Student: What surface does this minibinder cover on the UPF0738 protein Bcer98_0913 from Bacillus cytotoxicus?

The target sequence is: MQNKIQVKSVKERENALIFCAENTEIEVKELTARNHVLVDSDHLSFLYILENESSFVYVSIPHTCWEAMREAMQQDKKMFVHVNDMEIELEQLKEELEYLIRNIEGNANYGEELVSAVEKVFL

The starting binder is: SEKEQVFALLEELRDAAFAAIENGDFETYFEIDAELHKIPRKYKDDHEIMQEIWTILDRIEERYDEVVAELQ

Co-folded model of the target and the binder:
């Protein structure tokens, strides 16, 4: 089983975007940002990697949140995940996504549906 | 190259896991799943390897869940 924190909605603050995640049994208190983003083509999501000493935990940001995320990136807002009454900054998410999106553009290896969704929102 | 050897190993583990699931050999599937979870520690800074491992684990788990559900 993959250790996944599932984002369900977004909440905007003056200078931040908050990804509001489903409560989880995963221990979240010692998670730190890994500054890596992966693609989940099957669920049209980006995965931000968090880690602790023993495991990796993946914050799943579904395509339904991508327009708000794009706007936050354009405004250079900080972005956080809220899970189990904790907030964790997704450090370097903008920069990692910008590099990843360039690799996805026109790249059929990511799957046509994922590529199309990324291009519609970010390009 | 070492990276090519890693991808060849991942392909072999993926194919073996799917075969185990289709044959109802869930013990072998669980052993392969556990092995795949260990690989990220060695290659955590390699985006392509981390991406491939995540994709394999997600897809074999999805298939396992489907097969188990069909047994109900």
């Amino acid at each position: 089983m993959q250790n996944k924190i599932q984002v369900k909605s977004v909440k905007e603050r003056e200078n931040a975007l908050i990804f509001c995640a489903e409560n989880t049994e995963i221990e979240v208190k010692e998670l730190t940002a890994r500054n890596h983003v992966l693609v989940d083509s099957d669920h049209l999501s980006f995965l931000y990697i968090l880690e602790n000493e023993s495991s990796f935990v993946y914050v799943s940001i579904p395509h339904t949140c991508w327009e708000a995320m794009r706007e936050a990136m354009q405004q250079d807002k900080k972005m956080f995940v809220h899970v189990n009454d904790m907030e964790i900054e997704l450090e370097q998410l903008k920069e990692e996504l910008e590099y990843l999106i360039r690799n996805i553009e026109g790249n059929a290896n990511y799957g046509e549906e994922l590529v199309s969704a990324v291009e519609k929102v970010f390009l | 190259s070492e990276k090519e050897q890693v991808f060849a190993l991942l392909e072999e583990l993926r194919d073996a896991a799917f075969a185990a699931i289709e044959n109802g050999d869930f013990e072998t599937y669980f052993e392969i799943d556990a092995e795949l979870h260990k690989i990220p520690r060695k290659y955590k800074d390699d985006h392509e390897i981390m991406q491939e491992i995540w994709t394999i684990l997600d897809r074999i788990e999805e298939r396992y869940d489907e097969v188990v559900a069909e047994l109900q």

Tutor: It covers strands bearing the target's Leu38, Leu47, Phe56 and Tyr58, a largely hydrophobic patch bordered by charged Arg34, Glu51, Asp40 and Asp42. The binder meets it mainly through its third helix and the preceding loop. All structures and binding outcomes here are computer predictions, not measurements.

Student: The first step changes the binder by E22D+K44R. What happens?

Tutor: It is predicted to bind better, and both changes are kept. Like the lysine, Arg44 forms a salt bridge with target Glu51, but it also hydrogen-bonds to the backbone of target Asn52, Glu53 and Ser54. Binder His37 settles against target Phe56. Position 22 has no lasting contact, so arginine is the likelier cause, though it is not tested alone.

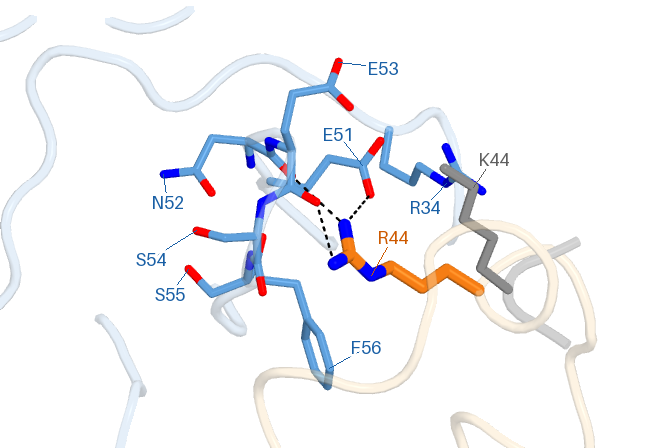
K44R, with the old side chain gray, the new one orange, and target residues including Arg34, Glu51 and Phe56 blue. These views use one predicted model apiece and draw its polar contacts as dashes; the text counts only contacts that most of the models share.

Student: What about R44K+W54F?

Tutor: This is predicted to impair binding. Lys44 gives up arginine's bonds to the target's backbone at Asn52 through Ser54, while Phe54 still lies against target Leu47 and Tyr58 with a smaller ring. Either change could be responsible.

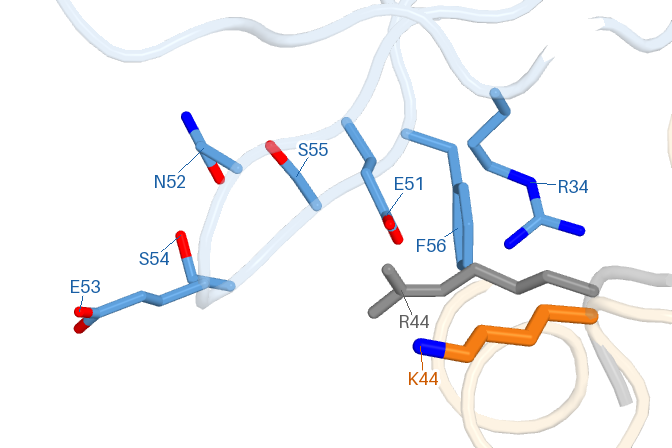
R44K beside target Arg34 and Glu51 through Phe56.

Student: And L36W?

Tutor: It is a poorer predicted binder. Leu36 only grazes target Phe56, and tryptophan finds no stable partner. The binder shifts and its His37 leaves Phe56, perhaps to accommodate the bulk.

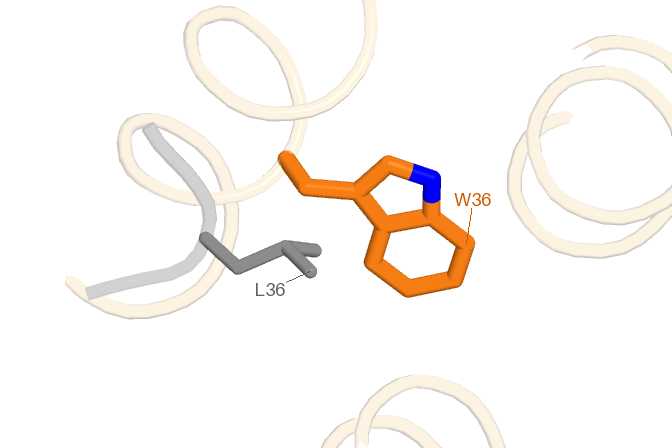
L36W, with no target residue near enough to draw.

Student: What does I32V do?

Tutor: It is predicted to bind slightly worse. Neither residue keeps contact with the target, yet the binder moves and its His37 again leaves target Phe56. Removing a methyl group may alter how the second helix packs.

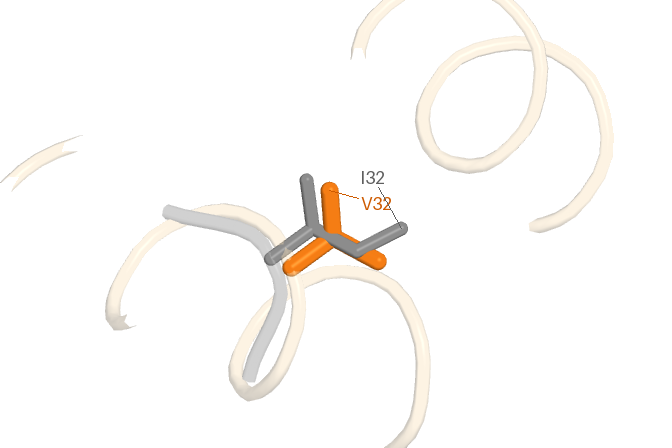
I32V, with the old binder overlaid on the new pose and no target residue nearby.

Student: How does H37L+R44Q fare?

Tutor: It is less likely to bind, by the model. Leu37 still touches target Asn3 but loses histidine's hydrogen bonds and its contact with target Phe56. Neutral Gln44 loses the salt bridge to target Glu51 and the neighboring backbone bonds. Both losses plausibly matter.

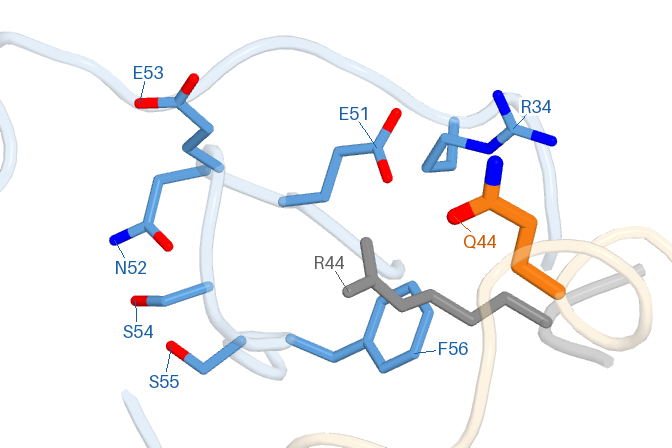
R44Q near target Arg34, Glu51 and Phe56.

Student: And F30L+D46N?

Tutor: The pair is predicted to bind worse. Position 30, in the second helix, has no regular target contact before or after, and loop position 46 just brushes target His36 either way. Binder His37 slips off target Phe56, but the changed residues' contacts do not explain why.

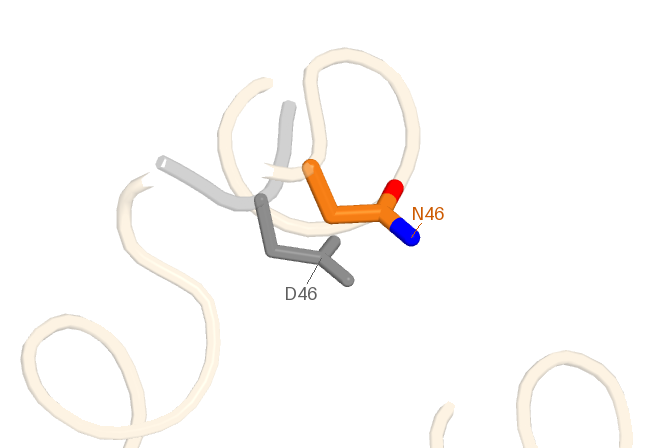
D46N, with no target residue within drawing range.

Student: What comes of F7L+E12G+D22E+H37Q?

Tutor: It is a poorer predicted binder. Gln37 hydrogen-bonds to target Met1 and Asn3 but lacks histidine's hold on target Phe56. The other changes lie off the interface in the first helix, which glycine could destabilize. Their effects cannot be separated.

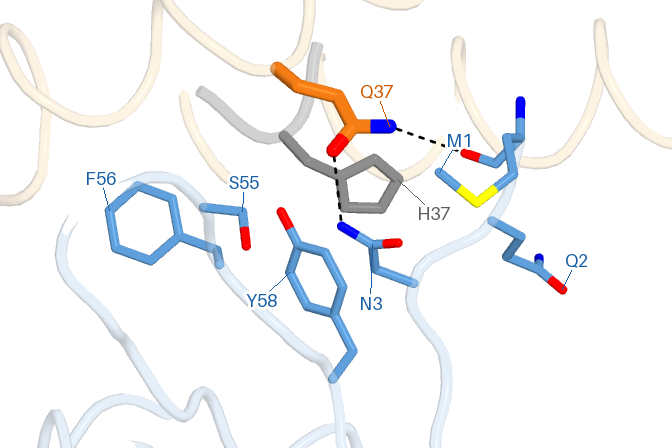
H37Q near target Met1, Asn3 and Phe56.

Student: What about P40M+R44K+I53T+I60A?

Tutor: This is predicted to improve binding and becomes the best design so far. Met40 rests on target Phe56, where proline has no steady contact in the preceding best; a flexible, hydrophobic side chain plausibly suits that ring. Lys44 keeps the bridge to target Glu51, while Thr53 and Ala60 stay off the target. Binder His37 loses Phe56, but binder Gln51 and Trp54 gain contact with target Leu38. No single change can claim the credit.

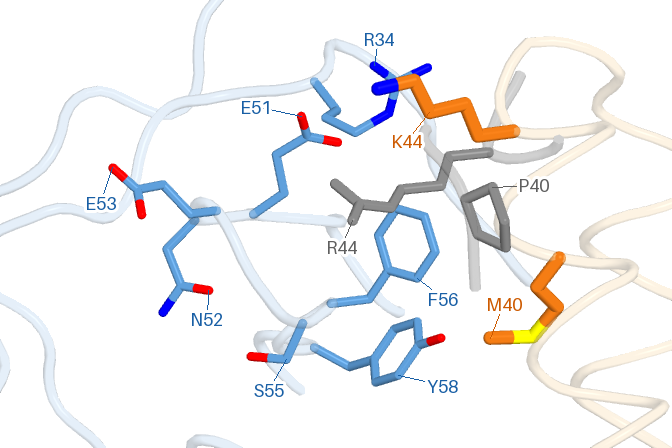
R44K and P40M with target Arg34, Glu51, Phe56 and Tyr58.

Student: And D45R+Q51V?

Tutor: It is predicted to bind far worse, and the model cannot place the binder reliably. Beforehand, Asp45 pairs with target Arg34, and Gln51 lies on target Leu38 while hydrogen-bonding to the backbone of target Val39. Arginine might repel Arg34, and valine's side chain cannot make that bond, but these are inferences.

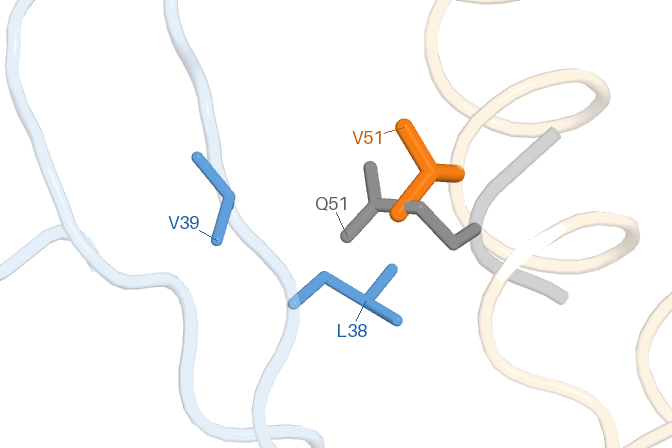
Q51V beside target Leu38 and Val39.

Student: What does M40L do?

Tutor: It is predicted to bind about as well, so methionine stays. Leucine also covers target Phe56, suggesting that either hydrophobic side chain serves.

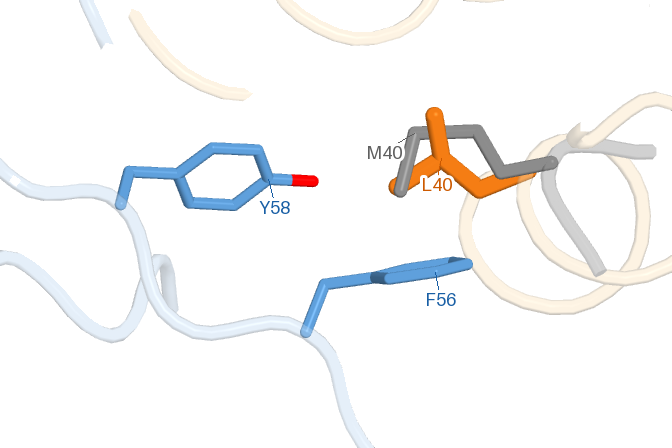
M40L beside target Phe56 and Tyr58.

Student: And R41Q?

Tutor: It is a slightly better predicted binder and is carried forward. Arg41, in the second helix, only skims target Ser55 and Phe56. Glutamine sits against Phe56 and hydrogen-bonds to the backbone of target Ser54, so the shorter, neutral side chain may fit more closely.

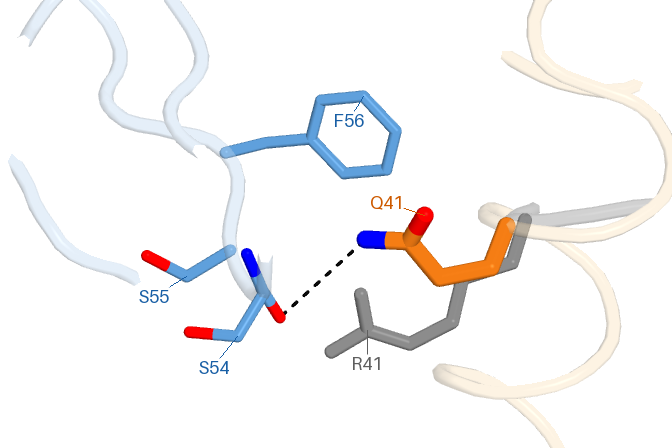
R41Q with target Ser54, Ser55 and Phe56.

Student: How does W54F+D58Q fare?

Tutor: Predicted binding is essentially unchanged, and neither change is kept. Phe54 preserves tryptophan's packing against target Leu38, Leu47 and Tyr58. Gln58 removes a negative charge near target Asp40 and Asp42 and hydrogen-bonds to target Lys4 and Asp40, without net benefit for the pair.

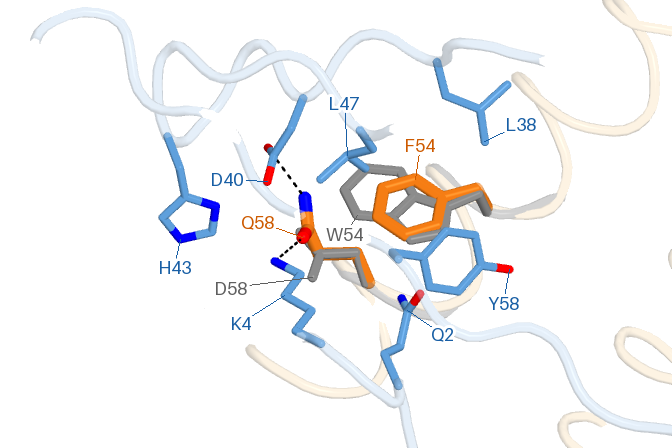
W54F and D58Q among target Lys4, Leu38, Asp40, Leu47 and Tyr58.

Student: What about Q41R+K44R?

Tutor: It is less likely to bind, by the model. Arg41 trades glutamine's bond to target Ser54 for backbone bonds to target Asn52 and Glu53, which Arg44 reaches in the first step but not here. Both arginines pair with target Glu51, so they may compete for one site.

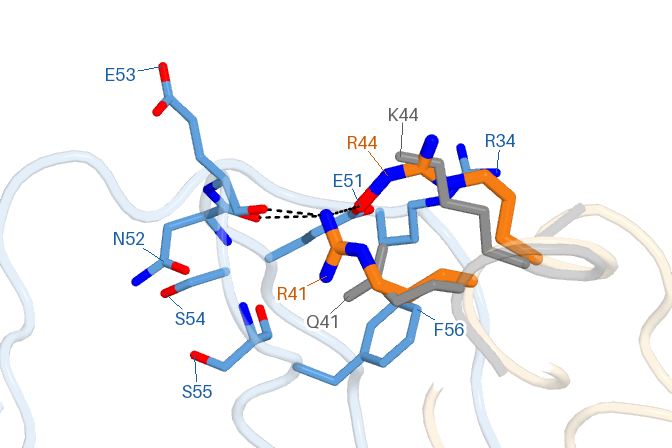
K44R and Q41R near target Arg34 and Glu51 through Phe56.

Student: And D58Q alone?

Tutor: It is about equally likely to bind, by the model, and Asp58 stays. Glutamine removes the like charge near target Asp40 and Asp42 and touches target Met1. However, binder His47 loses target Leu38, and such losses may offset the relief.

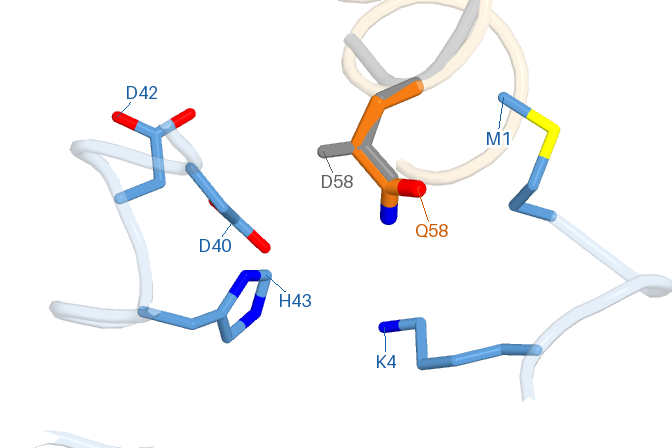
D58Q near target Met1, Asp40 and Asp42.

Student: What comes of M40Q+K44Q?

Tutor: It is a comparable predicted binder and is not adopted. Gln40 still covers target Phe56 and hydrogen-bonds to target Tyr58. Gln44 loses the bridge to target Glu51 but replaces the like-charge encounter with target Arg34 by a hydrogen bond, possibly an even trade.

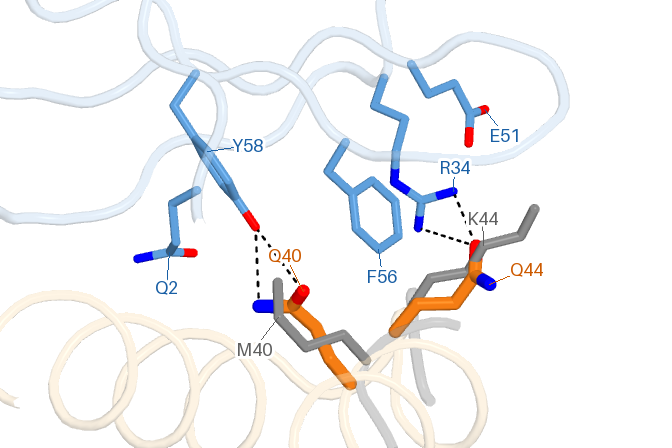
K44Q and M40Q with target Arg34, Glu51, Phe56 and Tyr58.

Student: And D58T?

Tutor: It is predicted to impair binding. Threonine hardly reaches target Met1, while binder Gln41 loses its bond to target Ser54 and binder His47 leaves target Leu38. Glutamine removes the same charge harmlessly, so threonine's short, branched shape, which suits helices poorly, may be the cause.

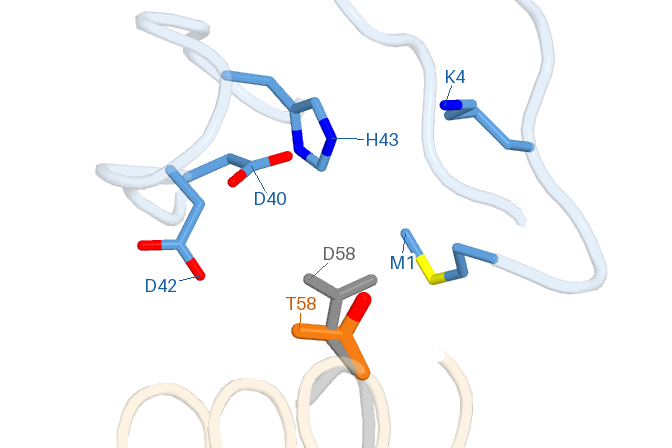
D58T near target Met1, Asp40 and Asp42.

Student: Which design is best overall?

Tutor: The one carrying E22D+P40M+R41Q+I53T+I60A, with position 44 back to lysine. It is predicted to bind far better than the start.

Its sequence is: SEKEQVFALLEELRDAAFAAIDNGDFETYFEIDAELHKIMQKYKDDHEIMQETWTILDRAEERYDEVVAELQ

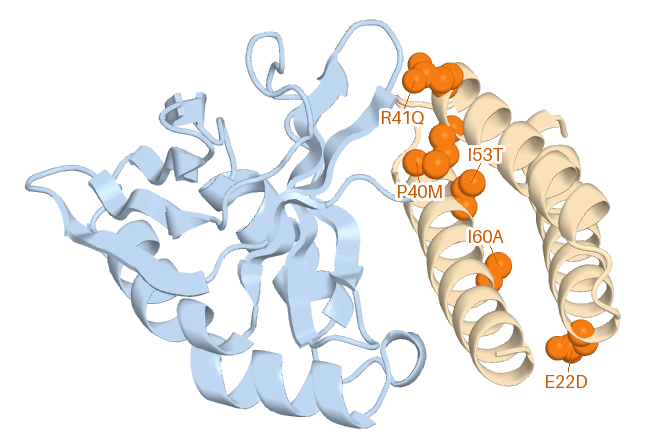
The final complex, with the target pale blue, the binder pale orange, and side chains that differ from the start as orange spheres.

Student: So what does this target want from a binder?

Tutor: The predictions favor covering its hydrophobic strands and hydrogen-bonding to the backbone beside them. On the binder, that means an aromatic residue at 54 over target Leu38, Leu47 and Tyr58, and methionine, leucine or possibly glutamine at 40 on target Phe56. Glutamine at 41, reaching target Ser54, adds a little. Position 44 suits a long polar side chain near target Arg34 and Glu51, with the choice apparently depending on its neighbors.

They also favor keeping binder Asp45 against target Arg34 and binder Gln51 against target Val39, since replacing both brings the largest predicted loss. They disfavor arginines at both 41 and 44, tryptophan at 36 and threonine at 58, and suggest care even when trimming a residue off the interface, such as binder Ile32.